# Minibinder design against an Archaeoglobales PD-(D/E)XK endonuclease-like protein

The target is a PD-(D/E)XK endonuclease-like domain-containing protein from Archaeoglobales; the sequence here may cover just one domain.

Target sequence: MIEVDVGRNIRNELRKLLKTYRPSQLDEQLTTACPFYEPENRELTSAYRLIHDMAKSKILVKLQMKLDEISVVSELPLEFGRVDGAAGNEIVLTSKDSDIFLFIEIKTGNVKLVQPAIYTILRGTKTLVAELRTGDILTINVSLAEKIVEELLEHMKAQEILRESGKKIPGSECRYCGADCEFRESVKWKWSVDPLKSLPDILGNVDTVVDKIAAEISREIQNRSKRVCEAEA

Starting 75-residue minibinder: MEEFDFEKIEKEMDEIVEKKRERFKDENVLLYLLRHKLFFKFKIYESLLPPDSEDRKKLRKILERKAKEYGLENI

The predicted pose of the binder on its target:
Amino acid sequence: MIEVDVGRNIRNELRKLLKTYRPSQLDEQLTTACPFYEPENRELTSAYRLIHDMAKSKILVKLQMKLDEISVVSELPLEFGRVDGAAGNEIVLTSKDSDIFLFIEIKTGNVKLVQPAIYTILRGTKTLVAELRTGDILTINVSLAEKIVEELLEHMKAQEILRESGKKIPGSECRYCGADCEFRESVKWKWSVDPLKSLPDILGNVDTVVDKIAAEISREIQNRSKRVCEAEA
Amino acid sequence: MEEFDFEKIEKEMDEIVEKKRERFKDENVLLYLLRHKLFFKFKIYESLLPPDSEDRKKLRKILERKAKEYGLENI
Repeated sequence: MIEVDVGRNIRNELRKLLKTYRPSQLDEQLTTACPFYEPENRELTSAYRLIHDMAKSKILVKLQMKLDEISVVSELPLEFGRVDGAAGNEIVLTSKDSDIFLFIEIKTGNVKLVQPAIYTILRGTKTLVAELRTGDILTINVSLAEKIVEELLEHMKAQEILRESGKKIPGSECRYCGADCEFRESVKWKWSVDPLKSLPDILGNVDTVVDKIAAEISREIQNRSKRVCEAEA
Repeated sequence: MEEFDFEKIEKEMDEIVEKKRERFKDENVLLYLLRHKLFFKFKIYESLLPPDSEDRKKLRKILERKAKEYGLENI
């Protein structure tokens, strides 16, 4: 009873935030200290976008070729955004959650977990987050997604308290801030990750990521078949 | 003019790490959240100190040492 009420409260608070913020913007809020930060579109260079889209397309095409008995789709629309990819049985835009095995999120820069956690918690569908610079995969199930969203909610509450002080806290994130602010011109900024410098690692890890994602999809198929066999026995 | 209590700050960082390790068992999730939580605390404390002050330089060194101790990448 109490755990069910906590989960429902987290979803209610998250939906309130989603009236104001897109999931990607909530990722930005978690990375900022300034309570007056106004998230804005951060896709600033075509090279960054091209690298991400190229890597995503290579991975999803290779996955579909490797697992021809399932559907692998790109850019699946969701209520509050779209996910890089999804795998399942005949996936259609209006299909039930039961037709989708998992979501796939491709990261070519810094790993961000709030956006995939939001998709996971609202759809009840786990997400594989693939970091191409390392070739690592992270699985976000519903339970982990709830904990990540709780961390976001705690952060937003702390920012609200700081906002009452009126104090701005400048940092490298100011280059992305939409606010008309005196600190924008005075803050020096560095990329923490440069996709162009990471391109060899990103390309070199594509096959590793494909193999890891395919293994997770195969495990999900086996688990679903096992549950069906046990229920019929 | 009370001096900044660096020992208390370092203890607080250790307590944040301990609490998050109890909650998050996956090391990648843990490190992702610690990076942002410790960065948040660092920026708050940094904002309380004058720019270019010796205390601000000391705080930055403490953060860098603690980040390495916790296995975090760039902060």

The site follows a target helix from Leu144 to Leu162 and takes in neighbouring segments around Leu30, Leu113, Leu138 and Ile169. The binder meets it with its first two helices and their connecting loop. Every structure and binding outcome here is a prediction, and none has been measured. Each variant is compared with the parent sequence, meaning the best design up to that point.

## 1. R23K and S47D

Arg23, in the binder's first helix, forms a salt bridge with the target's Glu150, lies against Lys147 and shares a backbone hydrogen bond with it. Ser47, in the second helix, has a backbone hydrogen bond with the target's Lys167 and touches Ile169.

Together the mutations are expected to hurt badly, and the parent sequence stays. No reliable binding pose emerges. Lysine keeps the charge but lacks arginine's broad hydrogen-bonding head, while aspartate puts a charge beside a hydrophobic residue; either could be responsible.

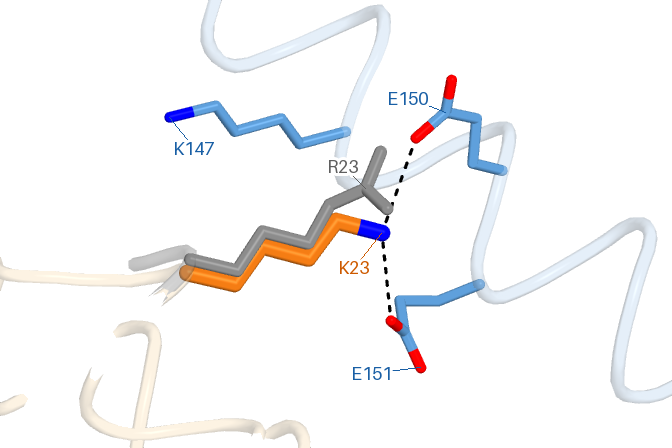
R23K near the target's Lys147, Glu150 and Glu151, with the old side chain gray, the new one orange and target residues blue. In every panel, a dashed line is a polar contact in that particular model; only those that persist from model to model count as bonds in the text.

## 2. K37R

Lys37, in the binder's second helix, only grazes the target's Glu154.

The mutation is expected to make little difference and is not kept. Arg37 finds no lasting contact, and the binder's Lys20 loses its salt bridge to Glu154. The bulkier cation seems to offer nothing here.

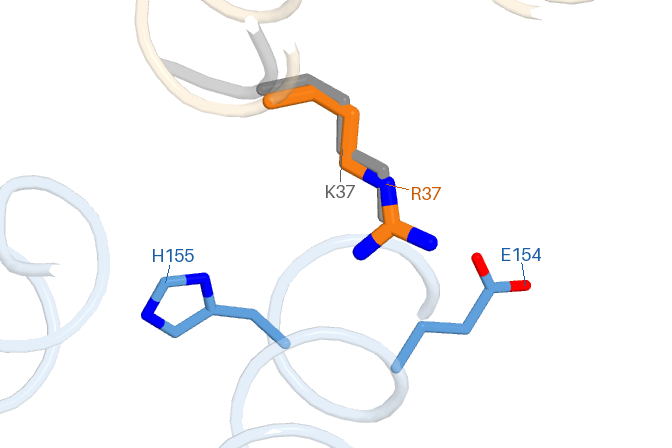
K37R beside the target's Glu154 and His155.

## 3. Y32L and L48E

The binder's Tyr32, in the second helix, rests against the target's Leu30, Lys112 and Leu113, and hydrogen-bonds to Asp27 and the Leu113 backbone. Binder Leu48, further along, just brushes the target's Lys167.

This variant is expected to hurt severely and is dropped. Its placement on the target is uncertain. Leucine has neither tyrosine's ring nor its hydroxyl, making Y32L the likelier cause, though L48E may contribute.

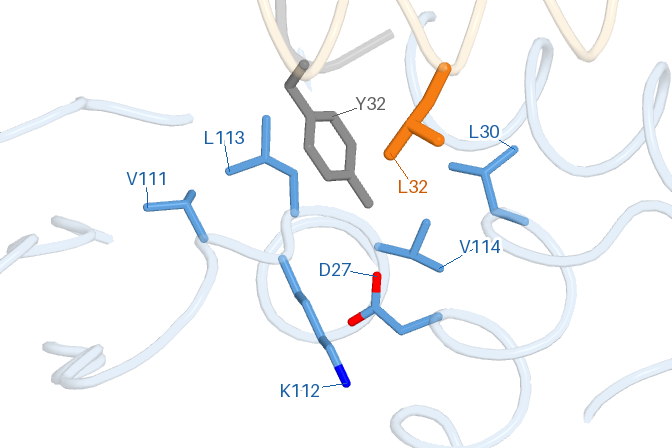
Y32L, with the variant laid onto the earlier design's pose, near the target's Asp27, Leu30 and Val111 to Val114.

## 4. R23W, F39D and F40S

Binder Arg23 pairs with the target's Glu150. In the binder's second helix, Phe39 lightly touches the target's Thr31 and Glu173, while Phe40 nestles among Ala33, His155, Ala158, Gln159 and Leu162.

A large loss is predicted, so the parent sequence stands. The variant has no dependable pose. It removes a charge pair, strips out a well-packed ring and places an acid near Glu173, and these effects cannot be separated.

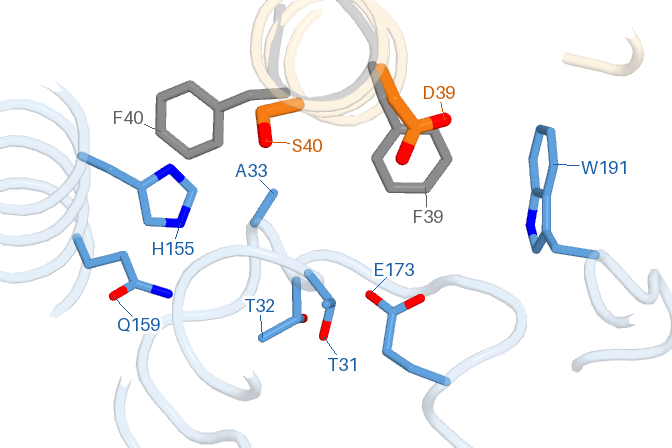
F40S and F39D, with target residues including Thr31, Ala33, His155, Gln159 and Glu173.

## 5. Y32N, R35Q and S47Y

All three sit in the binder's second helix. Tyr32 packs and hydrogen-bonds around the target's Leu113, Arg35 has no persistent partner, and Ser47 meets the target's Lys167 and Ile169.

The combination is expected to hurt greatly and is discarded. No convincing pose is found. Asparagine is probably too short to replace Tyr32, and a tyrosine may crowd the space that Ser47 occupies.

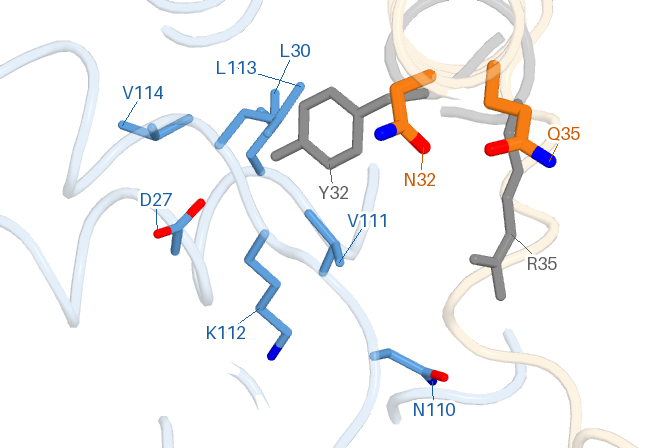
Y32N and R35Q, with target residues including Asp27, Leu30, Lys112 and Leu113.

## 6. K20R

Lys20, in the binder's first helix, leans on the target's Glu151 and forms salt bridges with Glu151 and Glu154.

This mutation is expected to help greatly, and the variant becomes the parent sequence. Arg20 keeps the salt bridges, though not the packing. Nearby, binder Lys19 now pairs with Glu154, and binder Lys37 lies against Glu151 and hydrogen-bonds to its backbone. Arginine's wider head may suit the neighbouring carboxylates and help a larger polar network settle around them.

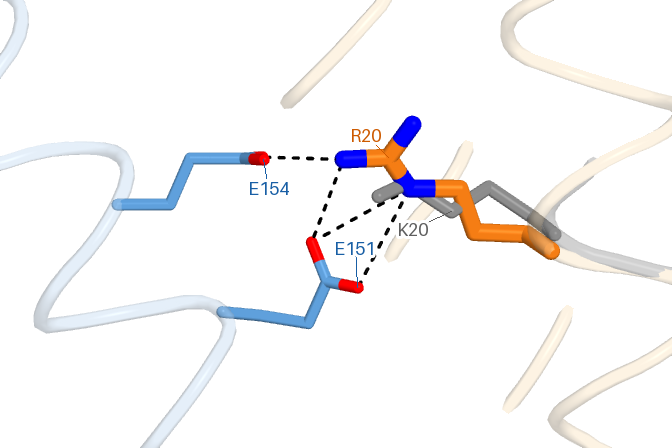
K20R with the target's Glu151 and Glu154.

## 7. R23Q, K43Q and L48I

Binder Arg23 now pairs with both Glu150 and Glu151 of the target. Lys43, in the binder's second helix, touches the target's Ala33 and Ile169 and hydrogen-bonds to the Pro170 backbone. Binder Leu48 skims Lys167.

These mutations are expected to hurt, and none is carried forward. Gln23 retains only the backbone hydrogen bond with Lys147. Gln43 keeps to the target's Ala33, bonding to its backbone, and Ile48 remains peripheral. Binder His36 gains a hydrogen bond to the target's Leu30 backbone, while Phe40 loses Gln159. The missing salt bridges plausibly account for part of the decline.

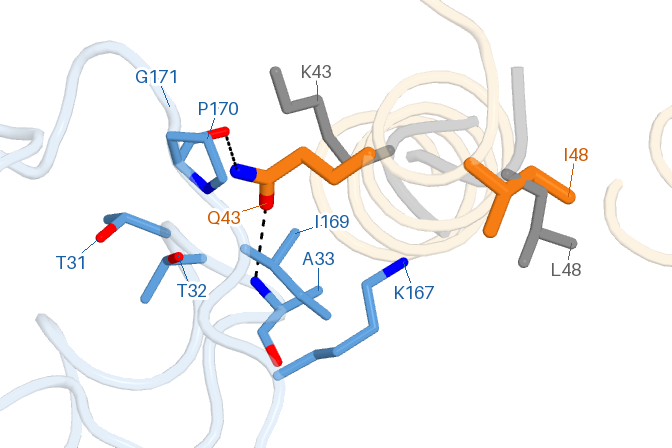
K43Q and L48I, with target residues including Ala33, Lys167, Ile169 and Pro170.

## 8. R23G

Here binder Arg23 changes alone, giving up the side chain that reaches the target's Lys147, Glu150 and Glu151.

On its own, this is expected to hurt badly, and the parent sequence is retained. The binder no longer has a trustworthy pose. Glycine offers neither charge nor packing surface, and it may also loosen the first helix.

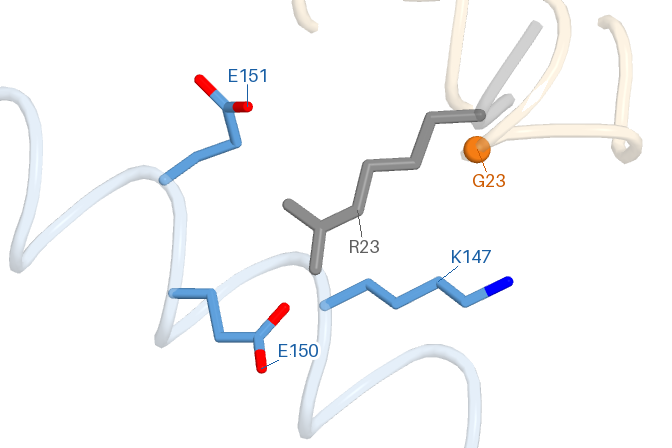
R23G beside the target's Lys147, Glu150 and Glu151.

## 9. R20Q, R23V and F40M

The binder's Arg20 and Arg23 between them engage the target's Glu150, Glu151 and Glu154. Binder Phe40 spans from the target's Ala33 to Leu162.

The prediction is much poorer, and the variant is set aside. Gln20 merely hydrogen-bonds to Glu151, Val23 only touches Lys147, and Met40 keeps the ring's neighbours except Leu162. Binder Lys19 loses its salt bridge, and Lys37 and Lys43 their hydrogen bonds. Neutralising both arginines probably unravels the charged network, although the methionine may share the blame.

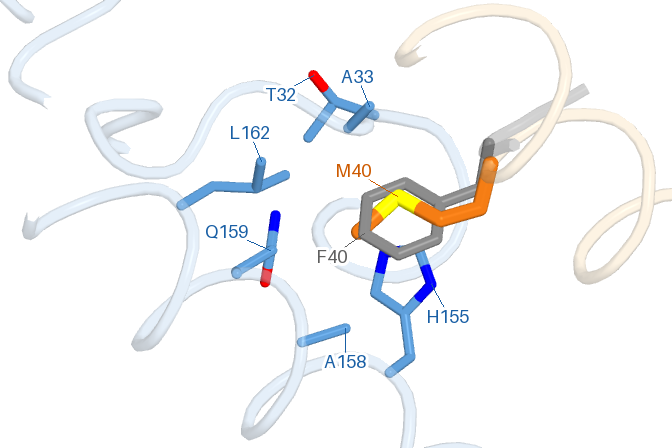
F40M with target residues including Ala33, His155, Ala158, Gln159 and Leu162.

## 10. F40Y

This adds a hydroxyl to binder Phe40, whose ring sits among the target's Ala33, His155, Ala158, Gln159 and Leu162.

Small as it is, the change is expected to hurt severely and is not adopted. Tyr40 loses Leu162, keeps the other neighbours and gains no hydrogen bond. An unpartnered hydroxyl in a snug pocket may be costly, but the contacts alone hardly explain so large a drop.

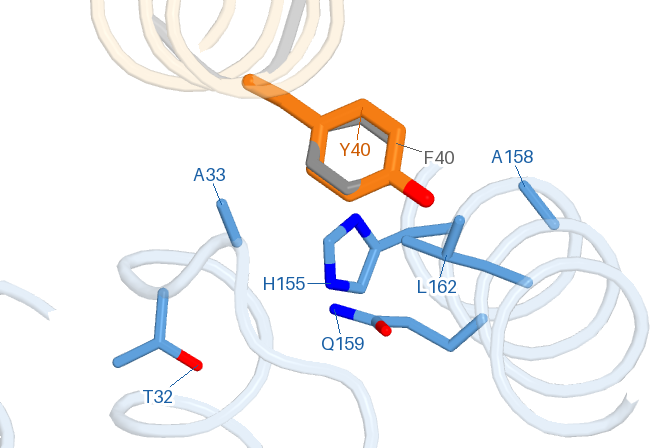
F40Y with target residues including Ala33, His155, Ala158, Gln159 and Leu162.

## 11. F24Y and E73K

Phe24, in the loop after the binder's first helix, lies on the target's Leu144, Lys147 and Glu151. Binder Glu73, near the C-terminus, has no regular contact with the target.

The pair is expected to help, and both enter the parent sequence. Tyr24 preserves the packing and adds hydrogen bonds to Glu151 and the Lys147 backbone, although binder Val29 loses touch with Ile148. Lys73 remains off the interface. The gain probably comes from a hydroxyl that, unlike the one at position 40, finds partners, but F24Y is not tested alone.

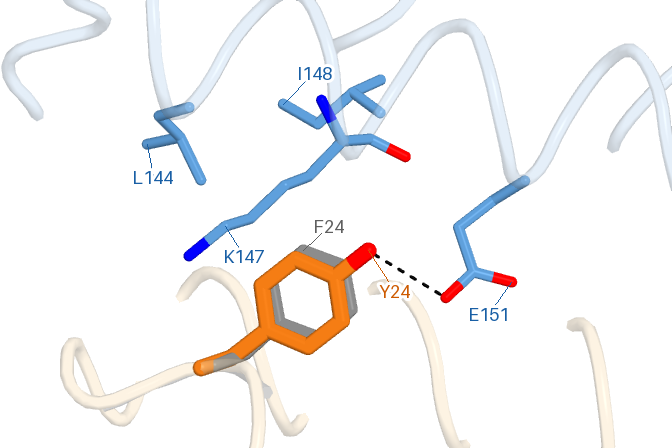
F24Y with the target's Leu144, Lys147, Ile148 and Glu151.

## 12. D26N, F39Y and I44V

Asp26, in the same binder loop, grazes the target's Leu138. In the second helix, Phe39 now lacks a stable contact, and Ile44 rests on the target's Leu162.

This set is also expected to help and gives the next parent sequence. Asn26 settles against Leu138, Tyr39 touches and hydrogen-bonds to the target's Glu173, and Val44 only brushes Leu162 and Ile169. A neutral amide may suit the leucine better than an acid does, and the hydroxyl adds a polar link, but no single mutation can take the credit.

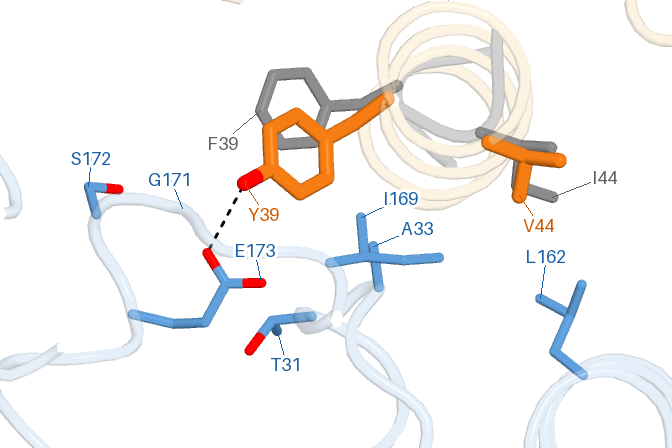
F39Y and I44V, with target residues including Leu162, Ile169 and Glu173.

## 13. E3N

Glu3, in the binder's N-terminal loop, makes no sustained contact with the target.

No real change is expected, so the parent sequence holds. Asn3 is equally uninvolved, as befits a position away from the site.

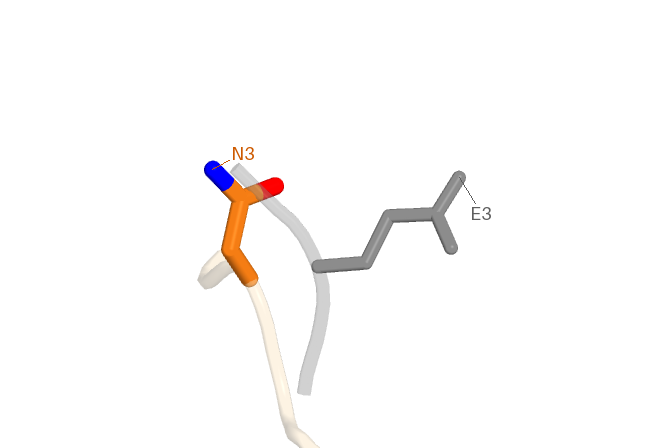
E3N, with no target residue close enough to be drawn.

## 14. Y39E and F40N

Binder Tyr39 hydrogen-bonds to the target's Glu173, and its neighbour Phe40 fills the pocket beside His155 and Leu162.

Replacing both rings is expected to hurt, and the variant is left behind. Glu39 has no steady partner and may be repelled by Glu173. Asn40 leaves the pocket's helical wall, touching the target's Ala33 and bonding to the Leu30 and Ala33 backbones. Binder Lys43 trades Ile169 and Pro170 for a salt bridge with Glu173. These new polar links may soften the loss of packing without making up for it.

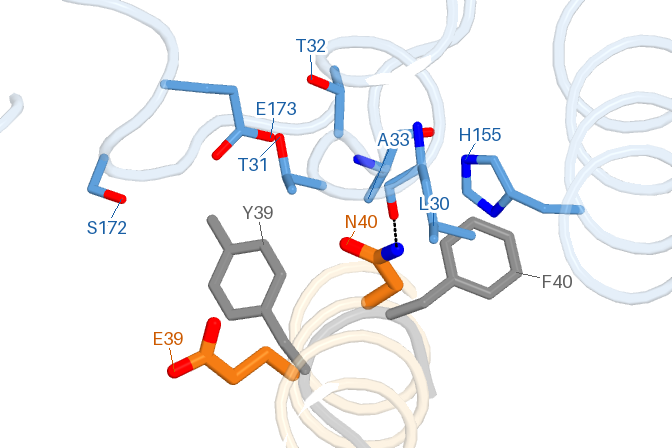
F40N and Y39E, with target residues including Leu30, Ala33, His155 and Glu173.

## 15. N28K, K43S and D55S

Asn28, early in the binder's second helix, just reaches the target's Asp136. Binder Lys43 contacts the target's Ala33, Ile169 and Pro170, while Asp55, in the third helix, has no lasting contact.

The net effect is expected to be neutral, and the parent sequence is unchanged. Lys28 forms salt bridges with the target's Glu131 and Asp136, Ser43 makes only glancing contact, and Ser55 stays uninvolved. Binder His36 and Tyr39 gain hydrogen bonds to the target backbone, but Asn26 loses Leu138, Tyr39 its bond to Glu173, and Phe40 its contact with Gln159. Gains and losses appear to cancel.

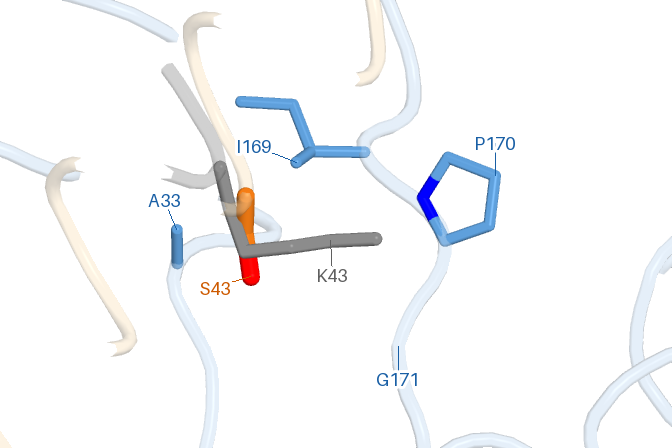
K43S with the target's Ala33, Ile169, Pro170 and Gly171.

## The final design

Variant 12 is the best overall, carrying K20R, F24Y, D26N, F39Y, I44V and E73K. It is predicted to bind far better than the starting design, with a confidently modelled interface.

Final sequence: MEEFDFEKIEKEMDEIVEKRRERYKNENVLLYLLRHKLYFKFKVYESLLPPDSEDRKKLRKILERKAKEYGLKNI

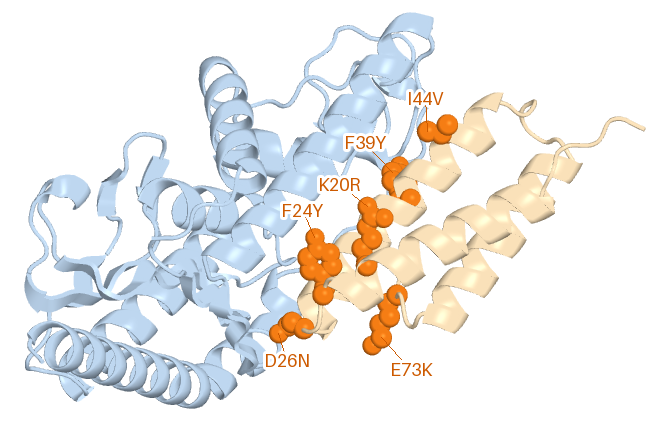
The final complex, with the target pale blue, the binder pale orange and side chains that differ from the start as orange spheres.

## What the predictions favor

The predictions favor positive charge facing the target's Glu150, Glu151 and Glu154: arginine at binder positions 20 and 23, supported by Lys19 and Lys37. Every variant that replaces Arg23 fares worse, even one that keeps the charge, though only glycine is tested alone.

Aromatic residues carry much of the rest. Binder position 40 favors phenylalanine for the pocket lined by the target's His155, Ala158 and Leu162. Tyrosine appears to suit binder positions 24, 32 and 39, where it finds hydrogen-bond partners, although that evidence comes from combined mutations. Binder Val29 and a neutral Asn26 cover the target's Leu138, and a small Ser47 sits against Ile169.

The changes to avoid are removing either arginine, shrinking Tyr32, and adding a hydroxyl to Phe40 or replacing its ring. An acid at binder position 39, near the target's Glu173, also looks unfavorable.